# Changing a helical minibinder against a Diaporthe DUF7053 protein

The surface covered by the binder combines a short, largely nonpolar stretch of helix with two loops and a few basic side chains. It belongs to a DUF7053 domain-containing protein from Diaporthe, and the sequence used may be one domain of that protein. All structures and outcomes here come from computational prediction, with no binding measured.

Target sequence: MPSEATITTTLATGVKEEAVIASLHNHEVYIKVTCPHLIDYKKISGEPAVGQSCVYEVTDKRPIGQTTFRLTLVNQPKGIDATVDGKSPTGSIHIESKWSVTSGRIEESIAIDSNAIMKRMIKGSVEKSHPEHHQSFVQAAQA

Starting binder, 65 residues: NREENRRALREIARRLAELEREFIELLRKALAAGDNERVRELFKQYRRMSGFLRRSAEEIIRRLQ

The target's helical stretch presents A116, I117, M118, R120 and M121. One loop carries P89 and T90, and the other P63 and I64. The binder lays two helices across this surface. Each trial changes the template, meaning the best design so far.

## Trial 1

With E to V at position 22 and L to Y at position 53, the modelled interaction gets stronger. In the first helix, E22 forms a salt bridge with target R120. Valine gives this up but packs against target I117, R120 and M121, while Y53, in the second helix, only grazes M121. Nonpolar contact may be worth more here than an exposed ion pair, although neither change is tested alone. Both enter the template.

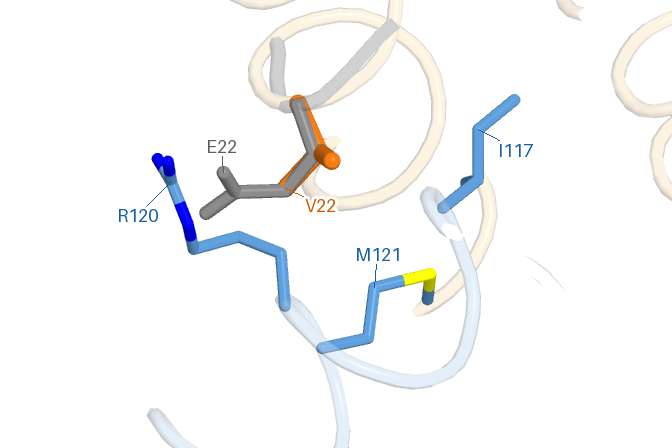
E to V at position 22 beside target I117, R120 and M121, with the old side chain gray, the new one orange and the target's residues blue. Dashes in these pictures mark polar contacts in a single prediction; the description keeps to bonds found in a majority of the models.

## Trial 2

Changing N to D at position 5 and R to Q at position 15 leaves predicted binding about the same. Position 5 has no lasting target contact either way. Glutamine removes a positive charge near target R62, but also gives up packing on target P63 and merely brushes M121. The template is kept.

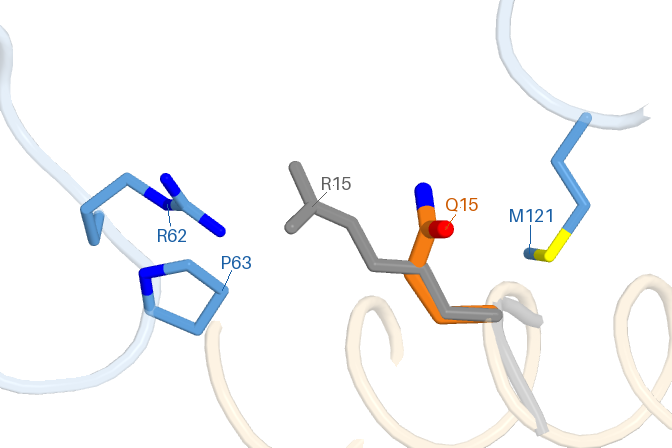
R to Q at position 15, with target R62, P63 and M121.

## Trial 3

The variant with E to W at position 11 and L to D at position 26 is predicted to bind more weakly. W11 gains packing on target P63 and I64. D26 pairs with target R120 but loses the leucine's contact with A116 and I117. Placing a charge beside this nonpolar patch is a plausible cost, and both changes are dropped.

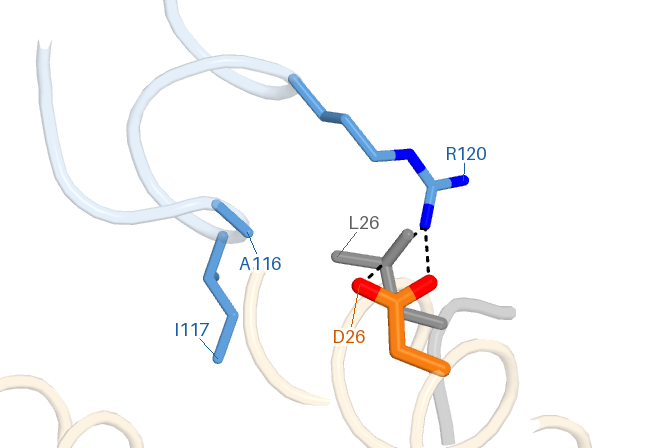
L to D at position 26, with target A116, I117 and R120.

## Trial 4

Together, I to R at position 12 and F to L at position 23 are predicted to diminish binding sharply. In the template, I12 rests on target P63 and F23 on target I117. The variant cannot be placed reliably, so its contacts are unknown. A charge at a packing position or the loss of the ring could be responsible, and neither change is kept.

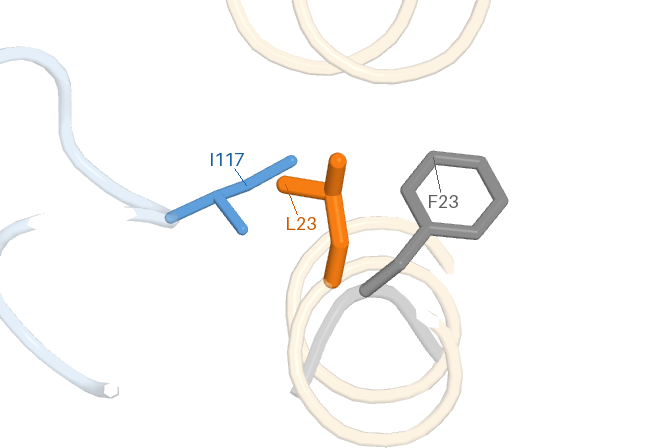
F to L at position 23 near target I117, with the variant laid onto the template's pose.

## Trial 5

On its own, L to A at position 19 is predicted to boost binding. Alanine still packs on target M121, while contacts between binder V22 and M121, and between binder L42 and target I117, disappear. The contacts do not explain the gain, though a small side chain may let the helix settle more comfortably. A19 joins the template.

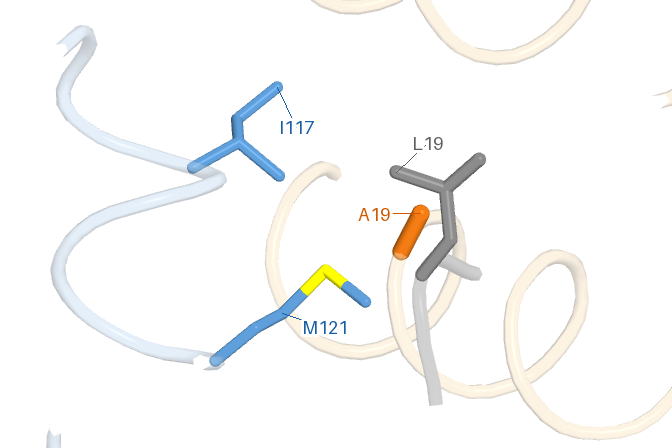
L to A at position 19, with target I117 and M121.

## Trial 6

With M to I at position 49 and I to A at position 60, the design is expected to be a stronger binder. Both second-helix positions keep their target partners: T90, I117 and M118 for position 49, and I64 for position 60. Binder R48 adds a hydrogen bond to the backbone of target S88 and packs on P89. The less flexible isoleucine may seat the helix better, but the credit cannot be divided. Both changes are carried forward.

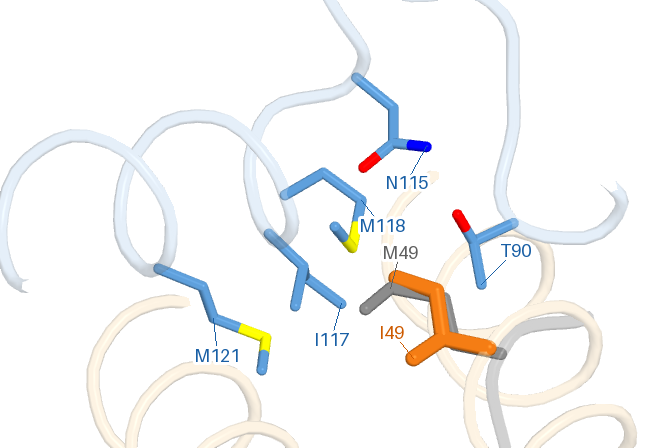
M to I at position 49, with target T90, N115, I117, M118 and M121.

## Trial 7

The modelled interaction gets weaker with I to F at position 49 and R to E at position 63. Phenylalanine keeps target T90 but trades I117 and M118 for M121, suggesting that a ring fits this hollow poorly. Binder E63 loses the arginine's packing on target I64, and binder E59 also leaves I64. Either site could account for the decline, and the template stands.

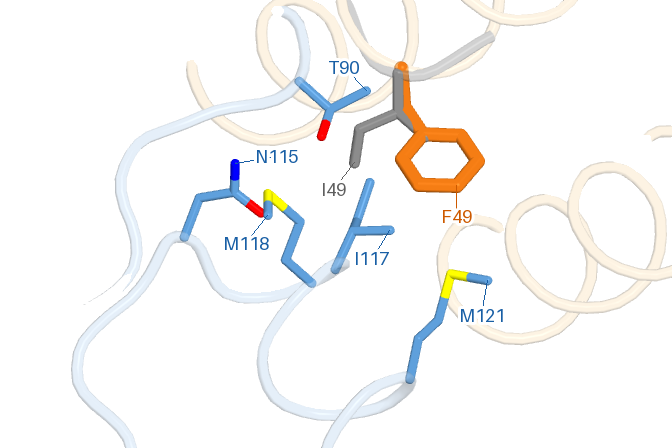
I to F at position 49, with target T90, N115, I117, M118 and M121.

## Trial 8

Changing Y to H at position 46 has little effect on predicted binding. Both rings lie at the margin of the interface, only just reaching target I117, so the tyrosine hydroxyl seems dispensable. The template retains Y46.

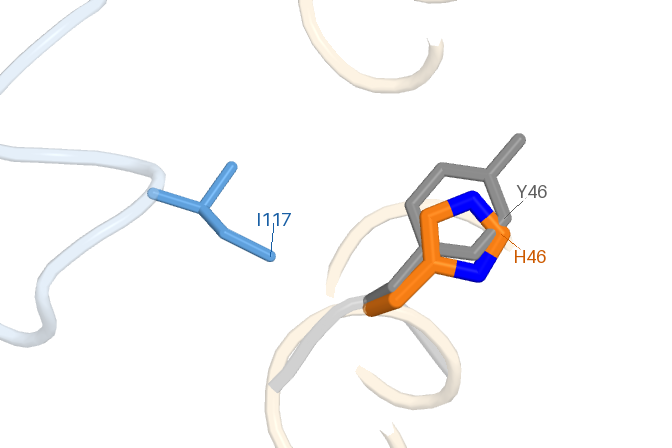
Y to H at position 46, with target I117.

## Trial 9

The pair F to V at position 23 and R to I at position 48 is predicted to diminish binding. V23 still meets target I117, and I48 still packs on target P89 and T90. Isoleucine, however, cannot make the arginine's hydrogen bonds to the S88 and P89 backbone, and binder Q45 loses its bond to target A116. These polar anchors probably matter, although the smaller residue at 23 may contribute. The pair is discarded.

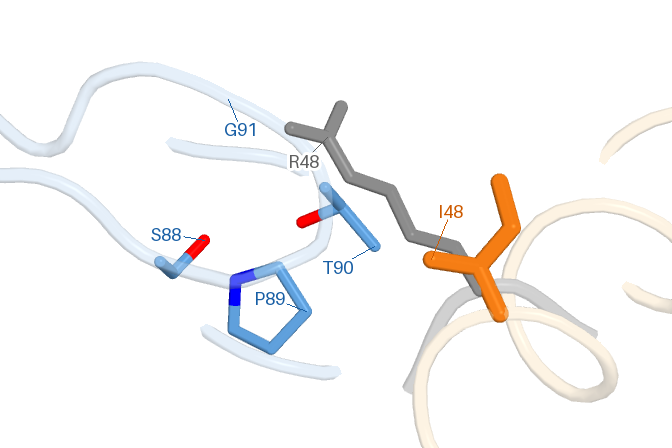
R to I at position 48, with target S88, P89, T90 and G91.

## Trial 10

With R to M at position 15 and Y to L at position 53, the modelled interaction is essentially unchanged. Methionine only skims target P63 and M121, and L53 makes no steady contact. Since restoring leucine carries no evident cost, V22 is the likelier source of the gain in trial 1. The template stays as it is.

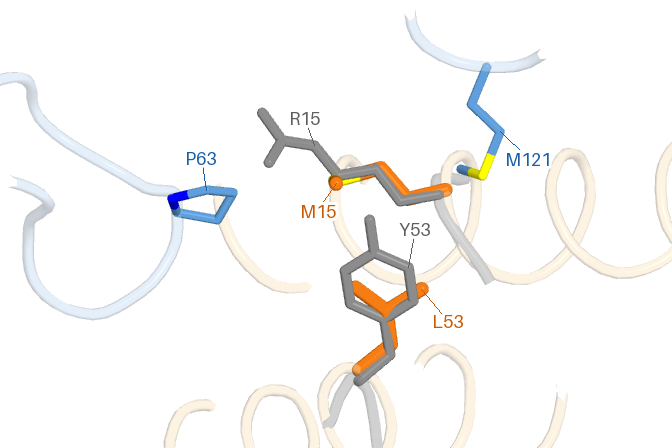
R to M at position 15 and Y to L at position 53, with target P63 and M121.

## Trial 11

The single change of Y to V at position 46 gives a design expected to be a weaker binder. Valine packs on target I117 more than tyrosine does, yet binder I12 leaves target P63 and binder R48 loses its bond to target S88. Given that histidine is tolerated, a ring here may help support the binder's arrangement in a way that a short, branched side chain does not. Y46 remains.

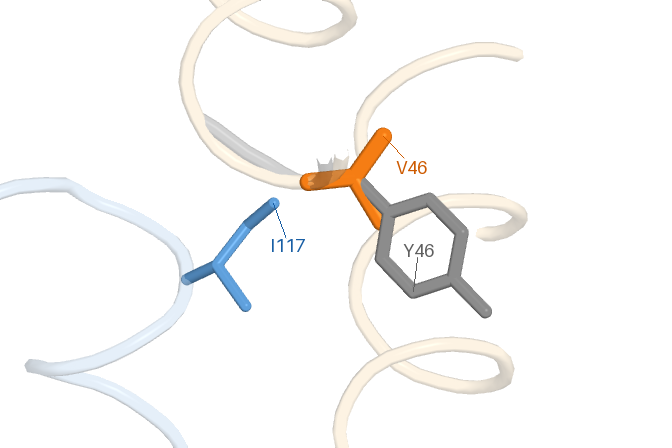
Y to V at position 46, with target I117.

## Trial 12

Combining A to Y at position 19 with Y to W at position 46 gives a design predicted to bind far more weakly. Y19 spreads over target I117, M118 and M121, while W46 remains marginal. Binder I49 loses target M118, and binder A8 and I12 lose target P63. Bulk at 19 may wedge the binder out of position, consistent with trial 5, though the tryptophan could share the blame. Neither change is adopted.

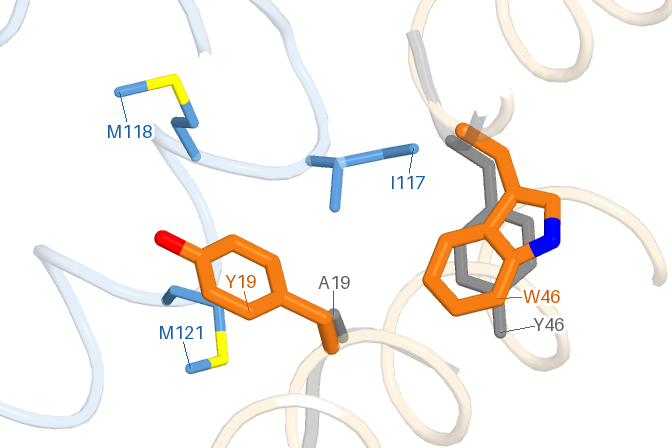
A to Y at position 19 and Y to W at position 46, with target I117, M118 and M121.

## Trial 13

With F to Q at position 23 and I to D at position 49, the modelled interaction gets much weaker. Both original side chains pack on target I117, and the variant has no dependable placement. Burying polar groups, especially a carboxylate, against a nonpolar surface would cost hydration with little in return. The template is retained.

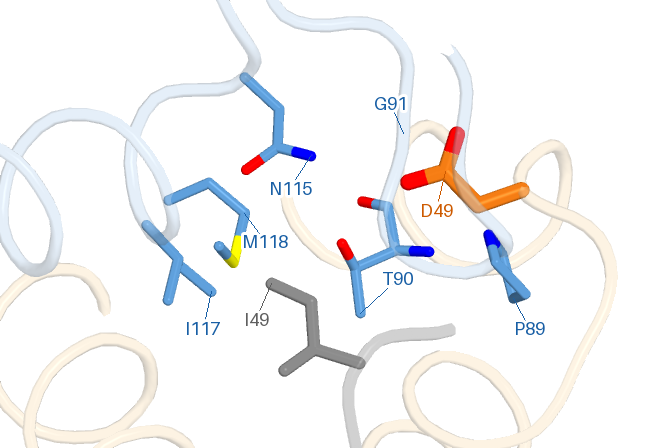
I to D at position 49, laid onto the template's pose, with target P89, T90, G91, N115, I117 and M118.

## Trial 14

Predicted binding holds steady with R to A at position 7 and I to R at position 61. Neither position engages the target before or after, which probably explains the tolerance. The changes are not carried forward.

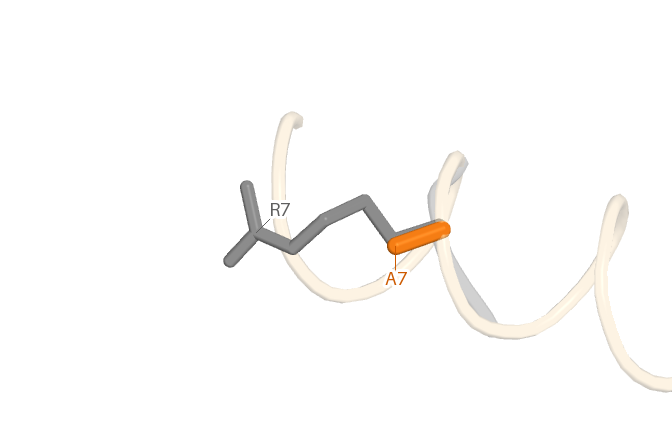
R to A at position 7, with no target residue close enough to be drawn.

## Trial 15

The design with A to L at position 19 and E to A at position 59 is predicted to bind more weakly. Leucine meets target M121 just as alanine does, A59 loses contact with target I64, and binder R48 loses its bond to target S88. The result agrees with a preference for a small residue at 19, but position 59 may also contribute. Both changes are set aside.

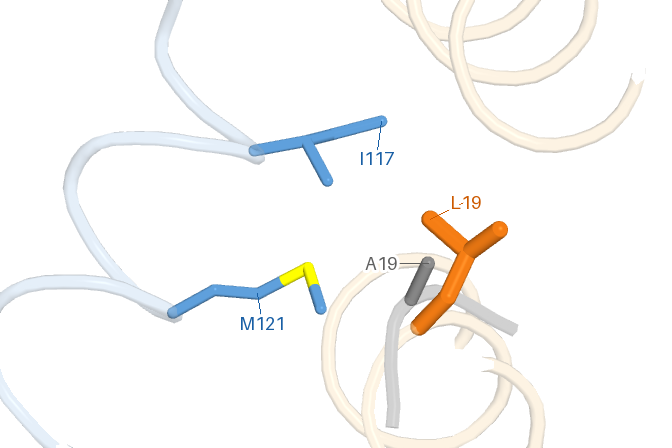
A to L at position 19, with target I117 and M121.

## Trial 16

Made alone, R to Q at position 15 leaves the modelled interaction comparable. Packing on target P63 gives way to faint contact with P63 and M121. As in trials 2 and 10, the arginine appears replaceable, and the template is unchanged.

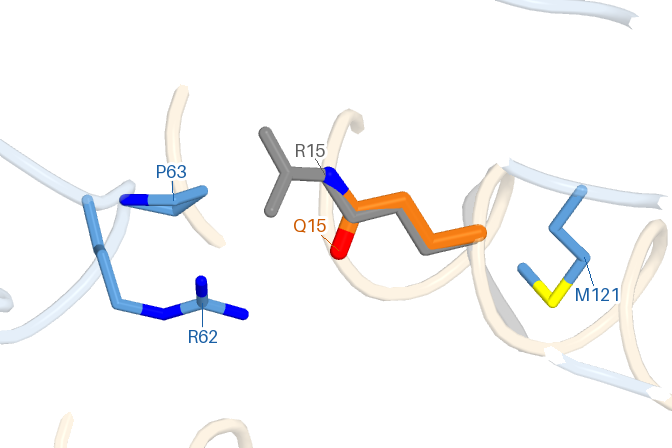
R to Q at position 15, with target R62, P63 and M121.

## Trial 17

Changing E to K at position 18 and A to G at position 60 makes no clear difference to predicted binding. Lysine packs on target M121 as glutamate does, suggesting that the carbon chain matters more than the charge. G60 keeps only a light touch on target I64. Neither change is taken up.

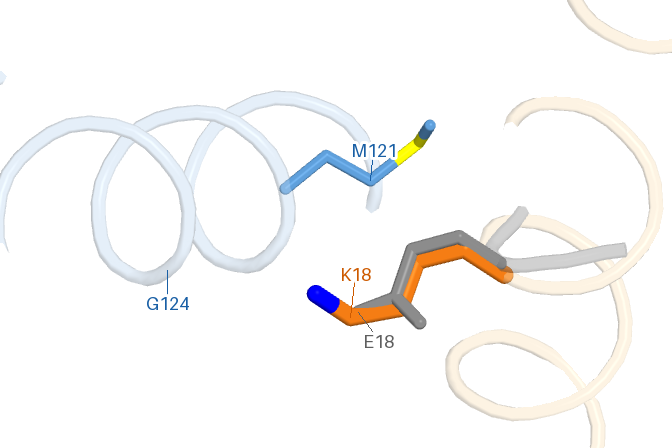
E to K at position 18, with target M121 and G124.

## What the predictions favor

The best design is the template from trial 6, carrying A19, V22, I49, Y53 and A60. Its interface is modelled with confidence, and it is predicted to bind far more tightly than the starting binder.

Final binder: NREENRRALREIARRLAEAERVFIELLRKALAAGDNERVRELFKQYRRISGFYRRSAEEAIRRLQ

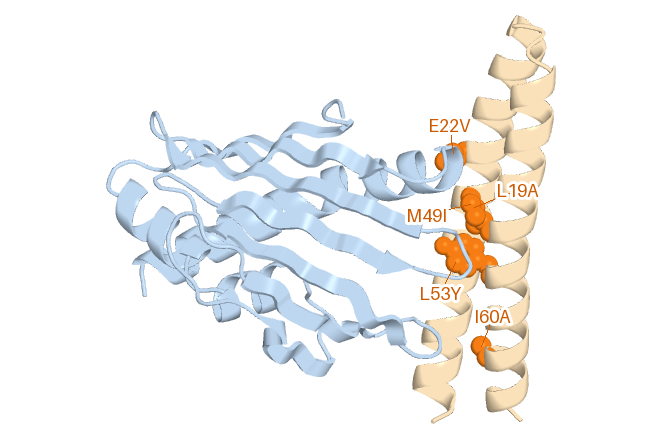
The final complex, with the target pale blue, the binder pale orange and the side chains that differ from the start as orange spheres.

The predictions favor a nonpolar collar around target I117, supplied by binder V22, F23, L26, L42 and I49, with a small residue at 19 facing target M121. Polar anchors flank it: binder Q45 and R48 bond to the target backbone, and binder E4 and E25 pair with target K61 and R120. Binder I12, E59 and R63 maintain packing on the target's P63 and I64 loop, while positions 7, 15, 18, 53 and 61 appear permissive.

The predictions argue against bulk at 19 and valine in place of the ring at 46. Less certainly, because these changes come in pairs, they disfavor charged or polar residues at 12, 23, 26 and 49, a ring at 49, and the loss of hydrogen bonding at 48.